Side-chain substitutions in a minibinder against a CheY candidate response regulator

The target was the candidate response regulator CheY from Comamonadaceae.

Target sequence: MNDAAILVVDDNPDHLELTVMALSECCDPDHIVTANDGVEALDYLFARGPHARRDPRQQPRLVLLDMKLVRLHGLDVLKAIRADERTALLPVIMHSSSTERGDIADCYTHGANSYVRKATDYDELRRKMRQLHDFWLTVNERWRNSV

Starting binder sequence: PLNRFKRGKMMRKILRRLARIFFKLAAQEYDPEDLTEDVLFDYVMDGLGPEVADQADDVRALVREAYAKYVAENQ

The predicted pose of the binder on its target:
Amino acid sequence: MNDAAILVVDDNPDHLELTVMALSECCDPDHIVTANDGVEALDYLFARGPHARRDPRQQPRLVLLDMKLVRLHGLDVLKAIRADERTALLPVIMHSSSTERGDIADCYTHGANSYVRKATDYDELRRKMRQLHDFWLTVNERWRNSV
Amino acid sequence: PLNRFKRGKMMRKILRRLARIFFKLAAQEYDPEDLTEDVLFDYVMDGLGPEVADQADDVRALVREAYAKYVAENQ
């Protein structure tokens, strides 16, 4: 299909698996794409490296982005997303355990659509992922006239 | 009618997968000498959340099995 998947970015493979399991309760797991660091996330979005065969004009409908990432921090991934015309309007949800006002402010200042604190247990994680899915994938009107 | 997944095959399969994931997370937070079966059980129950409180015996059994393997692999 020509619709983009959800891109989930987290450098802890166990946290990533929990998040994918939670999202899979409300969407087809075949439509969930994962990345383990900030460089891999950008390679996916910009069709580079292992993703060179992707059409970079076909973007995920939502990016769930961990703040703390190896190689390239989440804030820098967000900045790179906002700097490219093909991804500049992409919904980006920061998914972080940090409650520091400075971290939250930095994310919003650089154009995050939302900042979601990481859940403390799987019940909370399921609820949060369903809420994100329901709003961003079923209520939110997607902008996609870039073709 | 009772919850058909309360003791169903899918419920147990999901519970086992989640318990394994939380076991791996616990192993990242605790030194091996501090990670006892009881510590692991508490960690997994906390991670699963309150909705599985009435399945504590099932979780304990899963944790016991996984912990025995962990001890054998780290001797």
């Amino acid at each position: 299909m020509n619709d983009a998947a959800i891109l989930v970015v987290d450098d802890n493979p166990d946290h990533l698996e929990l998040t994918v399991m939670a999202l899979s309760e409300c969407c087809d797991p075949d439509h969930i794409v994962t990345a383990n660091d900030g460089v891999e996330a950008l390679d996916y979005l910009f069709a580079r490296g292992p993703h060179a065969r992707r059409d970079p004009r076909q973007q995920p409908r939502l990016v769930l982005l961990d703040m703390k990432l190896v190689r390239l921090h989440g804030l820098d991934v967000l900045k790179a997303i906002r700097a490219d015309e093909r991804t500049a309007l992409l919904p980006v949800i920061m998914h972080s355990s940090s409650t520091e006002r400075g971290d939250i402010a930095d994310c919003y200042t650089h154009g995050a659509n939302s900042y979601v604190r990481k859940a403390t247990d799987y019940d909370e994680l399921r609820r949060k992922m369903r809420q994100l899915h329901d709003f961003w994938l079923t209520v939110n009107e997607r902008w996609r006239n870039s073709v | 009618p009772l919850n058909r997944f309360k003791r169903g095959k899918m419920m147990r399969k999901i519970l086992r997968r989640l318990a394994r994931i939380f076991f791996k997370l616990a192993a990242q937070e605790y030194d091996p000498e501090d990670l006892t079966e009881d510590v692991l059980f508490d960690y997994v129950m906390d991670g699963l959340g309150p909705e599985v409180a009435d399945q504590a015996d099932d979780v304990r059994a899963l944790v016991r099995e996984a912990y025995a393997k962990y001890v054998a692999e780290n001797q």

Every structure described here, and every gain, loss or lack of change, was estimated by computation and not measured.

1. The first variant carried K24R in helix 1 of the binder, where K24 lay against the target's D14 and formed a salt bridge with it. The predicted effect was positive relative to the starting design. R24 kept those interactions and also paired with target E17, which lost its salt bridge to binder R20. Arginine's broad guanidinium group probably spanned the neighboring carboxylates better than lysine's amine could. K24R was carried forward.

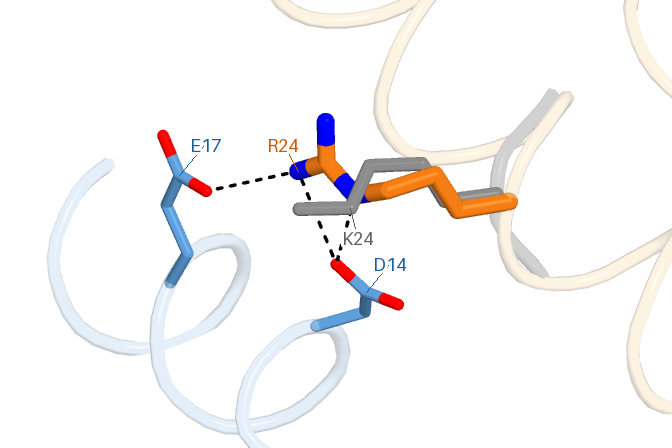
K24R beside target D14 and E17, with the old side chain in gray, the new one in orange and target residues in blue. These views use one predicted model apiece and draw its polar contacts as dashes; the text counts only contacts that most of the models share.

2. L18V shortened a leucine in binder helix 1 that rested on the target's M21 and Y122. This variant was predicted to bind far worse than the best design so far. V18 still reached the same residues, but binder F22 lost its contact with target Y122. Valine branches closer to the backbone and suits a helix less well, so it may have disturbed the fit of the surrounding hydrophobic cluster. The leucine stayed.

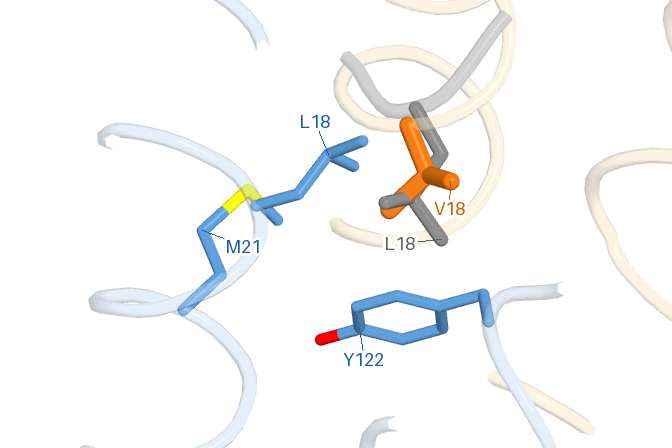
Binder substitution L18V with the target's L18, M21 and Y122.

3. I21V removed a methyl group from binder I21, which sat in helix 1 against target D14, E17 and L18. Predicted binding was about the same. V21 touched the same partners, and elsewhere binder E51 gained a salt bridge with target R127. The smaller branched side chain apparently covered this patch adequately, but the substitution was not adopted.

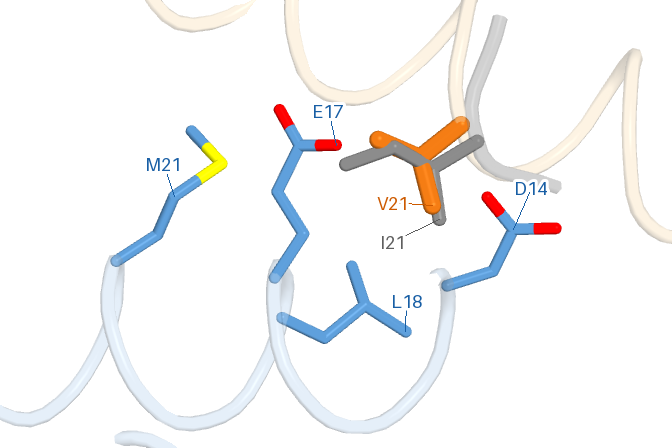
I21V with target D14, E17, L18 and M21.

4. At the same position, I21W put an indole ring in place of the isoleucine that met target D14, E17 and L18. The predicted effect was strongly negative. The variant could not be placed reliably on the target, so no new contacts could be assigned. A likely reason is that tryptophan was too bulky for a space that accommodated isoleucine or valine. The binder kept I21.

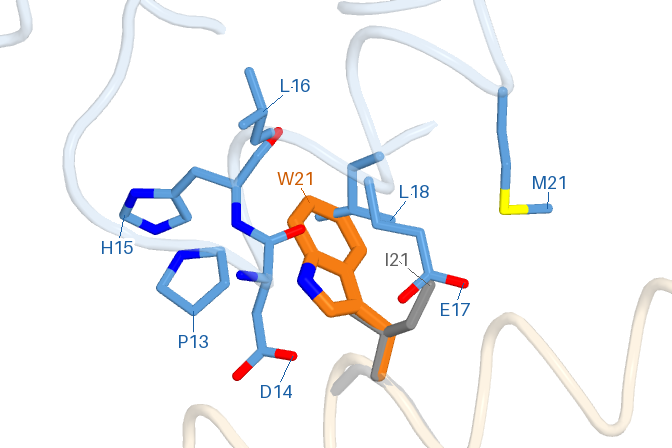
The I21W variant overlaid on the earlier design's pose, with target P13, D14, H15, L16, E17, L18 and M21.

5. L40A trimmed a leucine in binder helix 2 that had no consistent contact with the target. The substitution was predicted to strengthen binding. A40 had no regular target partner either, and binder P50 stopped resting on target D123. These contacts did not explain the gain, although an indirect effect on how the binder's helices settled together is possible. The best design so far now carried K24R and L40A.

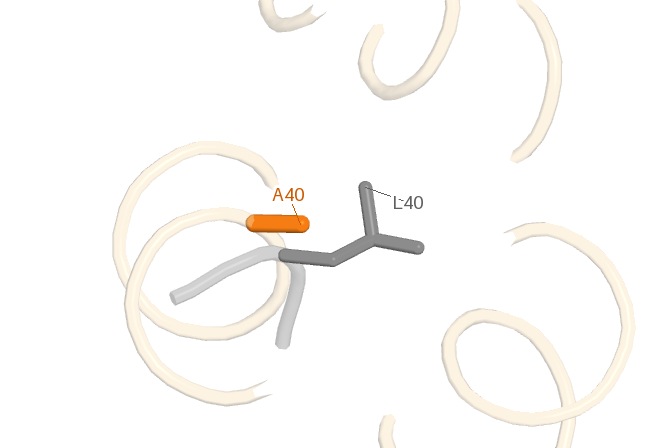
L40A in the binder, with no target residue near enough to show.

6. Q28L replaced a glutamine in binder helix 1 that hydrogen-bonded to the target's N12 and D14. The variant was predicted to bind worse than the best design so far. L28 made no lasting contact with the target. A leucine side chain can neither donate nor accept hydrogen bonds, so it probably had little to offer these polar residues. Q28 was retained.

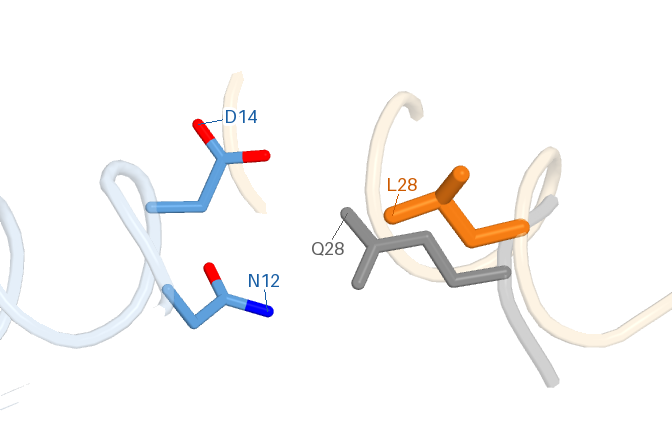
Q28L with target N12 and D14.

7. F22D exchanged an aromatic ring in binder helix 1, which lay against target L18 and Y122, for a short acidic side chain. It was predicted to weaken binding greatly, and no dependable arrangement of the complex emerged. Aspartate presumably removed much of the nonpolar contact while placing a charge where shedding water would be costly. F22 remained in the binder.

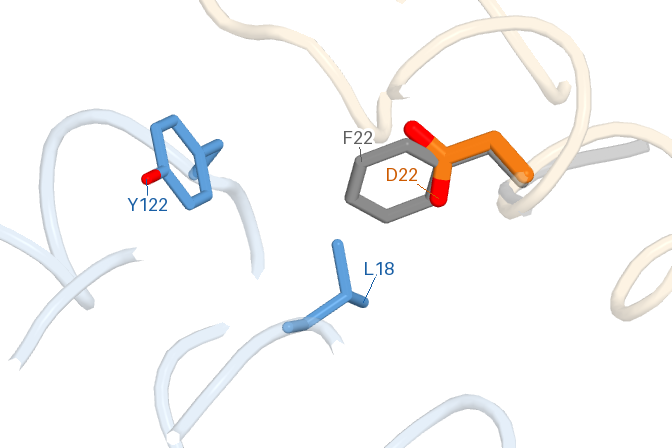
F22D with target L18 and Y122.

8. L48E altered a leucine in binder helix 2 that only grazed target D121, Y122 and D123. The predicted effect was negative. E48 stayed in similarly faint contact with them, while binder P50 regained its contact with target D123. The new negative charge may have been repelled by the target's aspartates, or the leucine may have supported the binder's own fold. The variant was set aside.

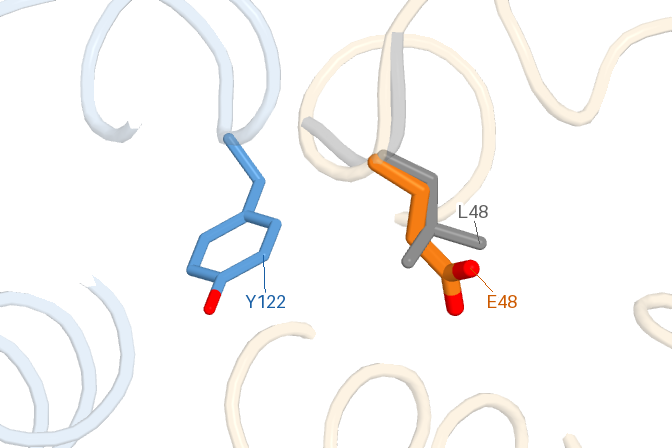
L48E with target Y122.

9. G47Y added a large side chain in binder helix 2, where the glycine's backbone hydrogen-bonded to the backbone of target Y122. This variant was predicted to bind much worse. The hydrogen bond survived, and binder R4 even gained packing and a salt bridge with target E25, so the contacts did not account for the loss. Glycine may have allowed a close approach or a backbone shape that was difficult for tyrosine. G47 was kept.

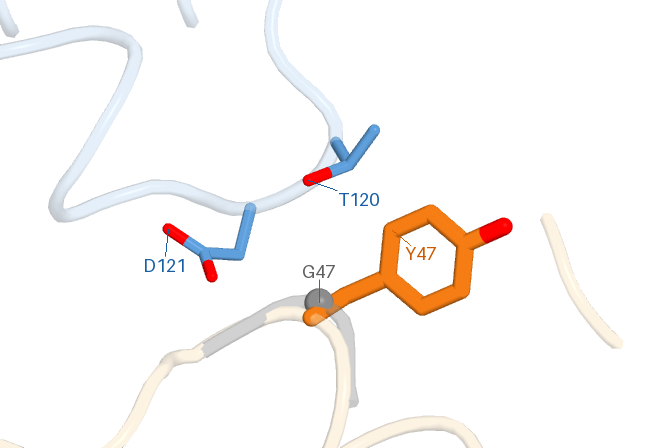
G47Y with target T120 and D121.

10. R17S changed an arginine in binder helix 1 that lay along target E17 and M21 and formed a salt bridge with that glutamate. The substitution was predicted to weaken binding. S17 merely brushed target M21 and no longer engaged target E17. Serine probably lacked both the reach and the charge this position called for, and R17 stayed.

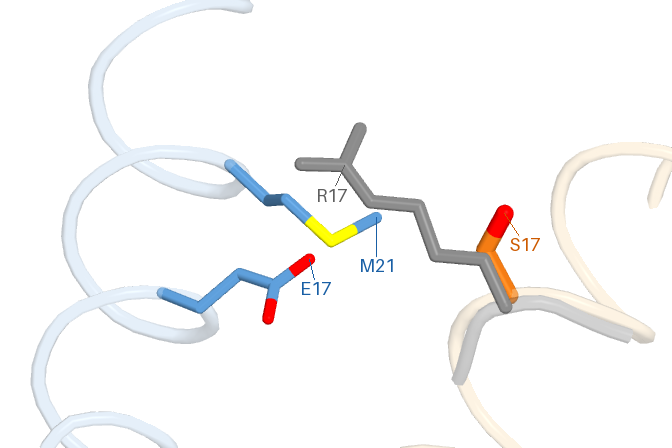
R17S with target E17 and M21.

11. R17M put a long, uncharged side chain in place of the same arginine, with its salt bridge to target E17 and its packing against target E17 and M21. The predicted effect was negative compared with the best design so far. Binder M17 preserved the contact with target M21 but lost those with target E17. Together with the serine result, this suggested that length alone was not enough and that the charge pair mattered. The arginine was again retained.

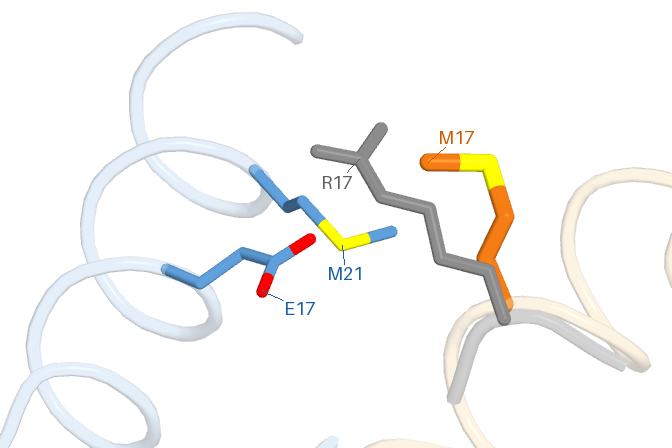
R17M with target E17 and M21.

12. E51A removed a carboxylate from a binder loop. E51 had touched target D123 and made a backbone hydrogen bond to it, which also brought their negative charges close together. The predicted effect was roughly neutral. A51 kept the hydrogen bond, while the packing and the like-charge encounter both disappeared. Relief from repulsion may have offset the lost contact, or the side chain may simply have mattered little. E51 was left in place.

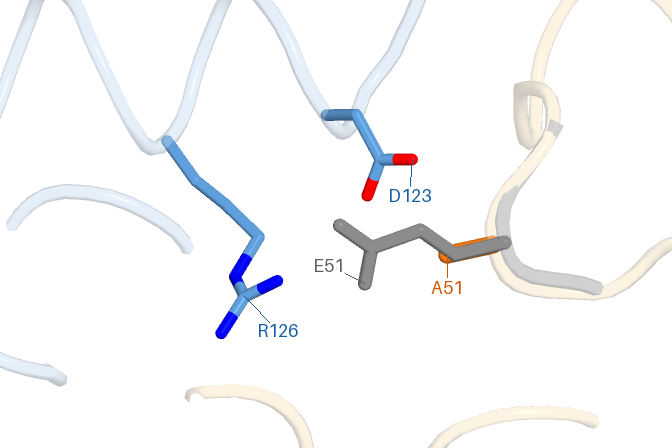
E51A with target D123 and R126.

13. F5R introduced a positive charge in the binder's N-terminal loop, where F5 made only glancing contact with target R126. The variant was predicted to bind about as well as the best design so far. R5 found no regular partner on the target, which suggested that the ring's faint contact had contributed little. The substitution was not carried forward.

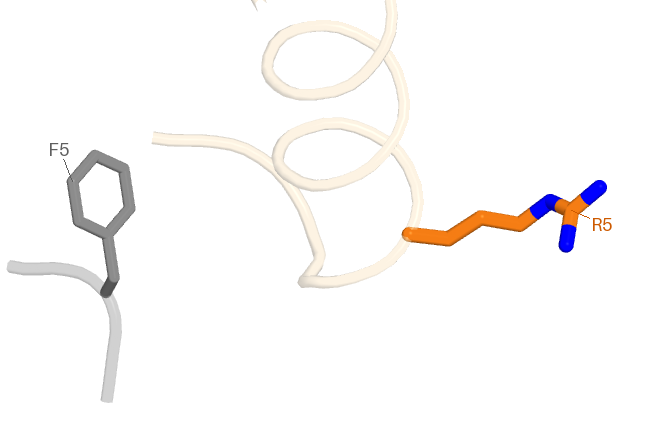
F5R with the earlier binder overlaid on the new pose and no target residue near enough to show.

14. L25Y enlarged a leucine in binder helix 1 that sat against target D14 and H15. It was predicted to weaken binding sharply. Y25 touched target D14 and L18 and hydrogen-bonded to the backbone of target H15. Elsewhere, binder M10 met target Y122, binder L48 made a backbone hydrogen bond with target D123, and binder R7 came near the like-charged target R126. Meanwhile, binder R17 lost its packing against target E17, and binder R24 lost its packing against target D14 and its salt bridge with target E17. The larger ring probably shifted the binder, costing more than the new contacts returned. L25 stayed.

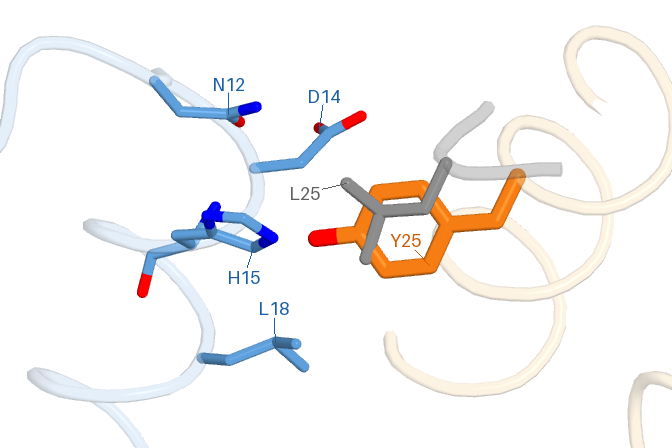
L25Y with target N12, D14, H15 and L18.

15. F5D placed a negative charge at the binder loop position where phenylalanine skimmed target R126. Predicted binding was essentially unchanged. D5 formed no persistent target contact, even with that oppositely charged arginine. Since aromatic, basic and acidic residues all fared alike, position 5 seemed to contribute little in this design. F5 was kept.

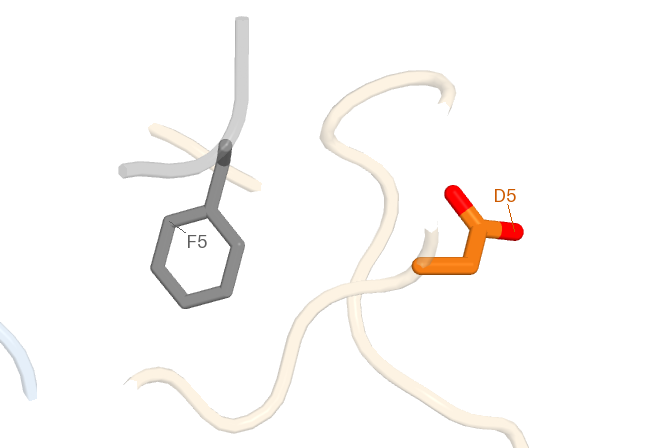
F5D with the earlier binder overlaid on the new pose and no target residue within drawing range.

16. I21N put a polar amide in binder helix 1 where isoleucine contacted target D14, E17 and L18. The variant was predicted to bind far worse, and its position on the target was too uncertain to define contacts. Asparagine is close in size to the tolerated valine, so its polarity, perhaps along with its weak preference for helices, was the likelier problem. Taken with the tryptophan result, this pointed to a need for a compact nonpolar side chain. I21 remained.

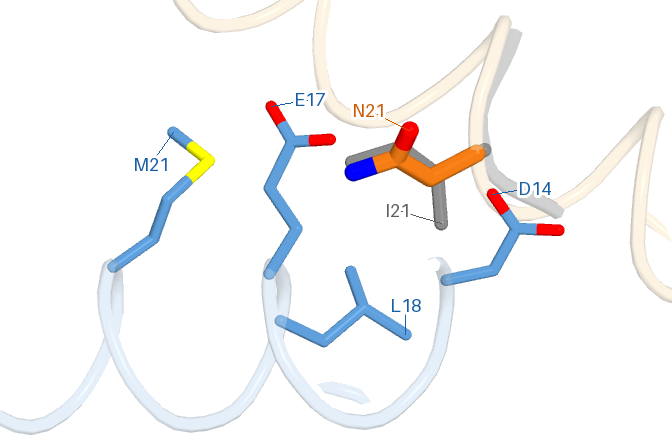
I21N with target D14, E17, L18 and M21.

17. R4I replaced an arginine in the binder's N-terminal loop that had no stable contact with the target. The predicted effect was positive. I4 settled against target E25 and R126, while nearby binder L2 gained contacts with target S24 and E25, including a backbone-to-backbone hydrogen bond with the serine. Glutamate and arginine have nonpolar stems on which an isoleucine can rest, and removing a positive charge near target R126 may also have helped the loop approach. R4I joined K24R and L40A in the best design so far.

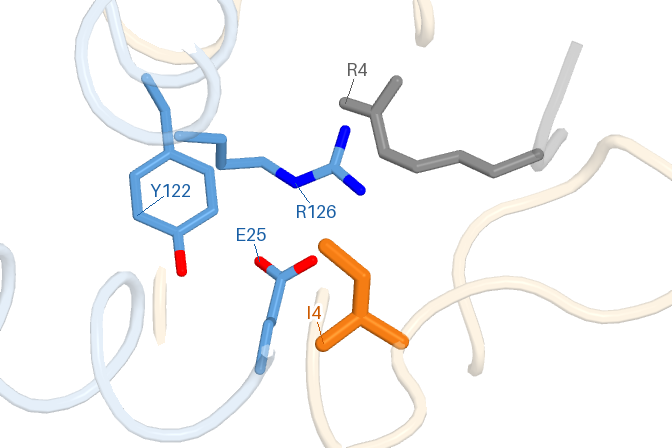
R4I with target E25, Y122 and R126, with the earlier binder overlaid on the new pose.

18. L25E introduced an acid in binder helix 1, where the leucine leaned on target D14 and H15. The predicted effect was large and negative. Binder E25 made no sustained target contact, binder R24 lost its packing against target D14 and its salt bridge with target E17, and binder L2 lost contact with the target's own E25. Lost nonpolar contact and repulsion from target D14 were plausible causes. With tyrosine also disfavored, the site appeared sensitive to both size and charge, and L25 was retained.

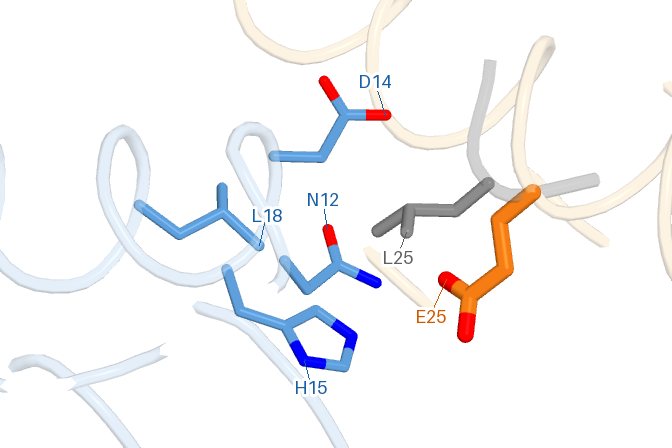
L25E with target N12, D14, H15 and L18.

19. R7G removed the side chain of a binder loop arginine that had no regular partner on the target. The variant was predicted to bind about the same as the best design so far. G7 had no such partner either, although binder P1 gained a contact with target C26. The arginine probably added little to the interface, and the substitution was not adopted.

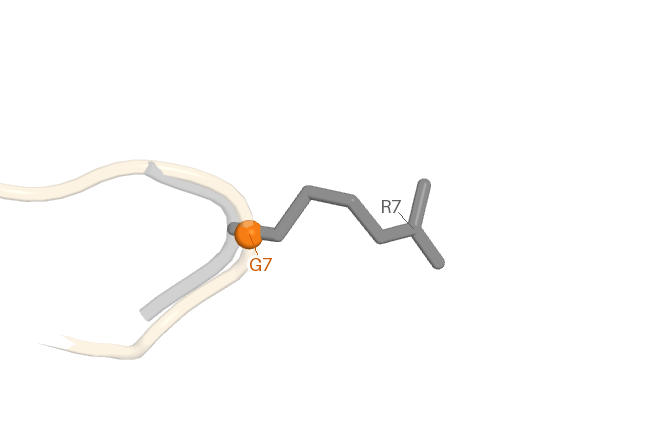
R7G in the binder, with no target residue close enough to appear.

The best design overall was variant 17, which combined R4I, K24R and L40A. It was predicted to bind far better than the starting design, and its interface was modelled with confidence.

Final binder sequence: PLNIFKRGKMMRKILRRLARIFFRLAAQEYDPEDLTEDVAFDYVMDGLGPEVADQADDVRALVREAYAKYVAENQ

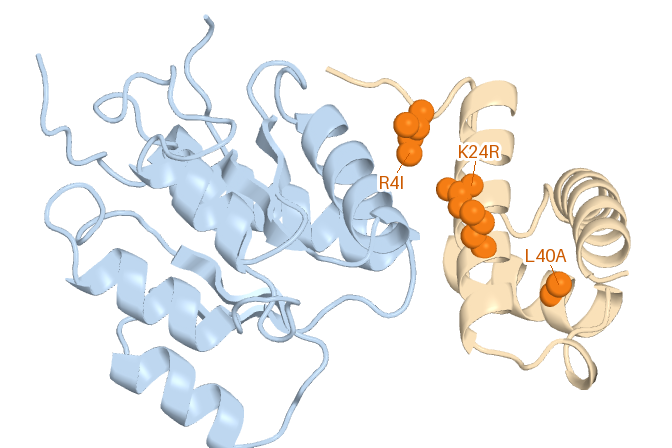
The whole final complex, with the target in pale blue, the binder in pale orange and the side chains that differ from the start as orange spheres.

Against this target, the predictions favored a closely fitted nonpolar face on binder helix 1. Binder L18 and F22 covered the patch formed by target L18, M21 and Y122, while binder I21 and L25 lay against the stretch from target D14 to L18. Among the residues tried, leucine was preferred at binder positions 18 and 25, phenylalanine at 22, and isoleucine or valine at 21. Beside that face, the predictions favored arginines at binder positions 17 and 24 to pair with the acidic patch of target D14 and E17, and glutamine at 28 to hydrogen-bond with target N12 and D14.

Beyond helix 1, they favored glycine at binder position 47, against the backbone of target Y122, and isoleucine at position 4, against target E25 and R126. Alanine at binder position 40 helped for reasons the contacts did not reveal, while the substitutions tried at 5, 7 and 51 made little difference. The binder changes that the predictions argued against were large rings at 21, 25 or 47, polar or acidic residues on the nonpolar face, valine at 18, an acid at 48, and loss of the charge at 17 or the hydrogen bonding at 28.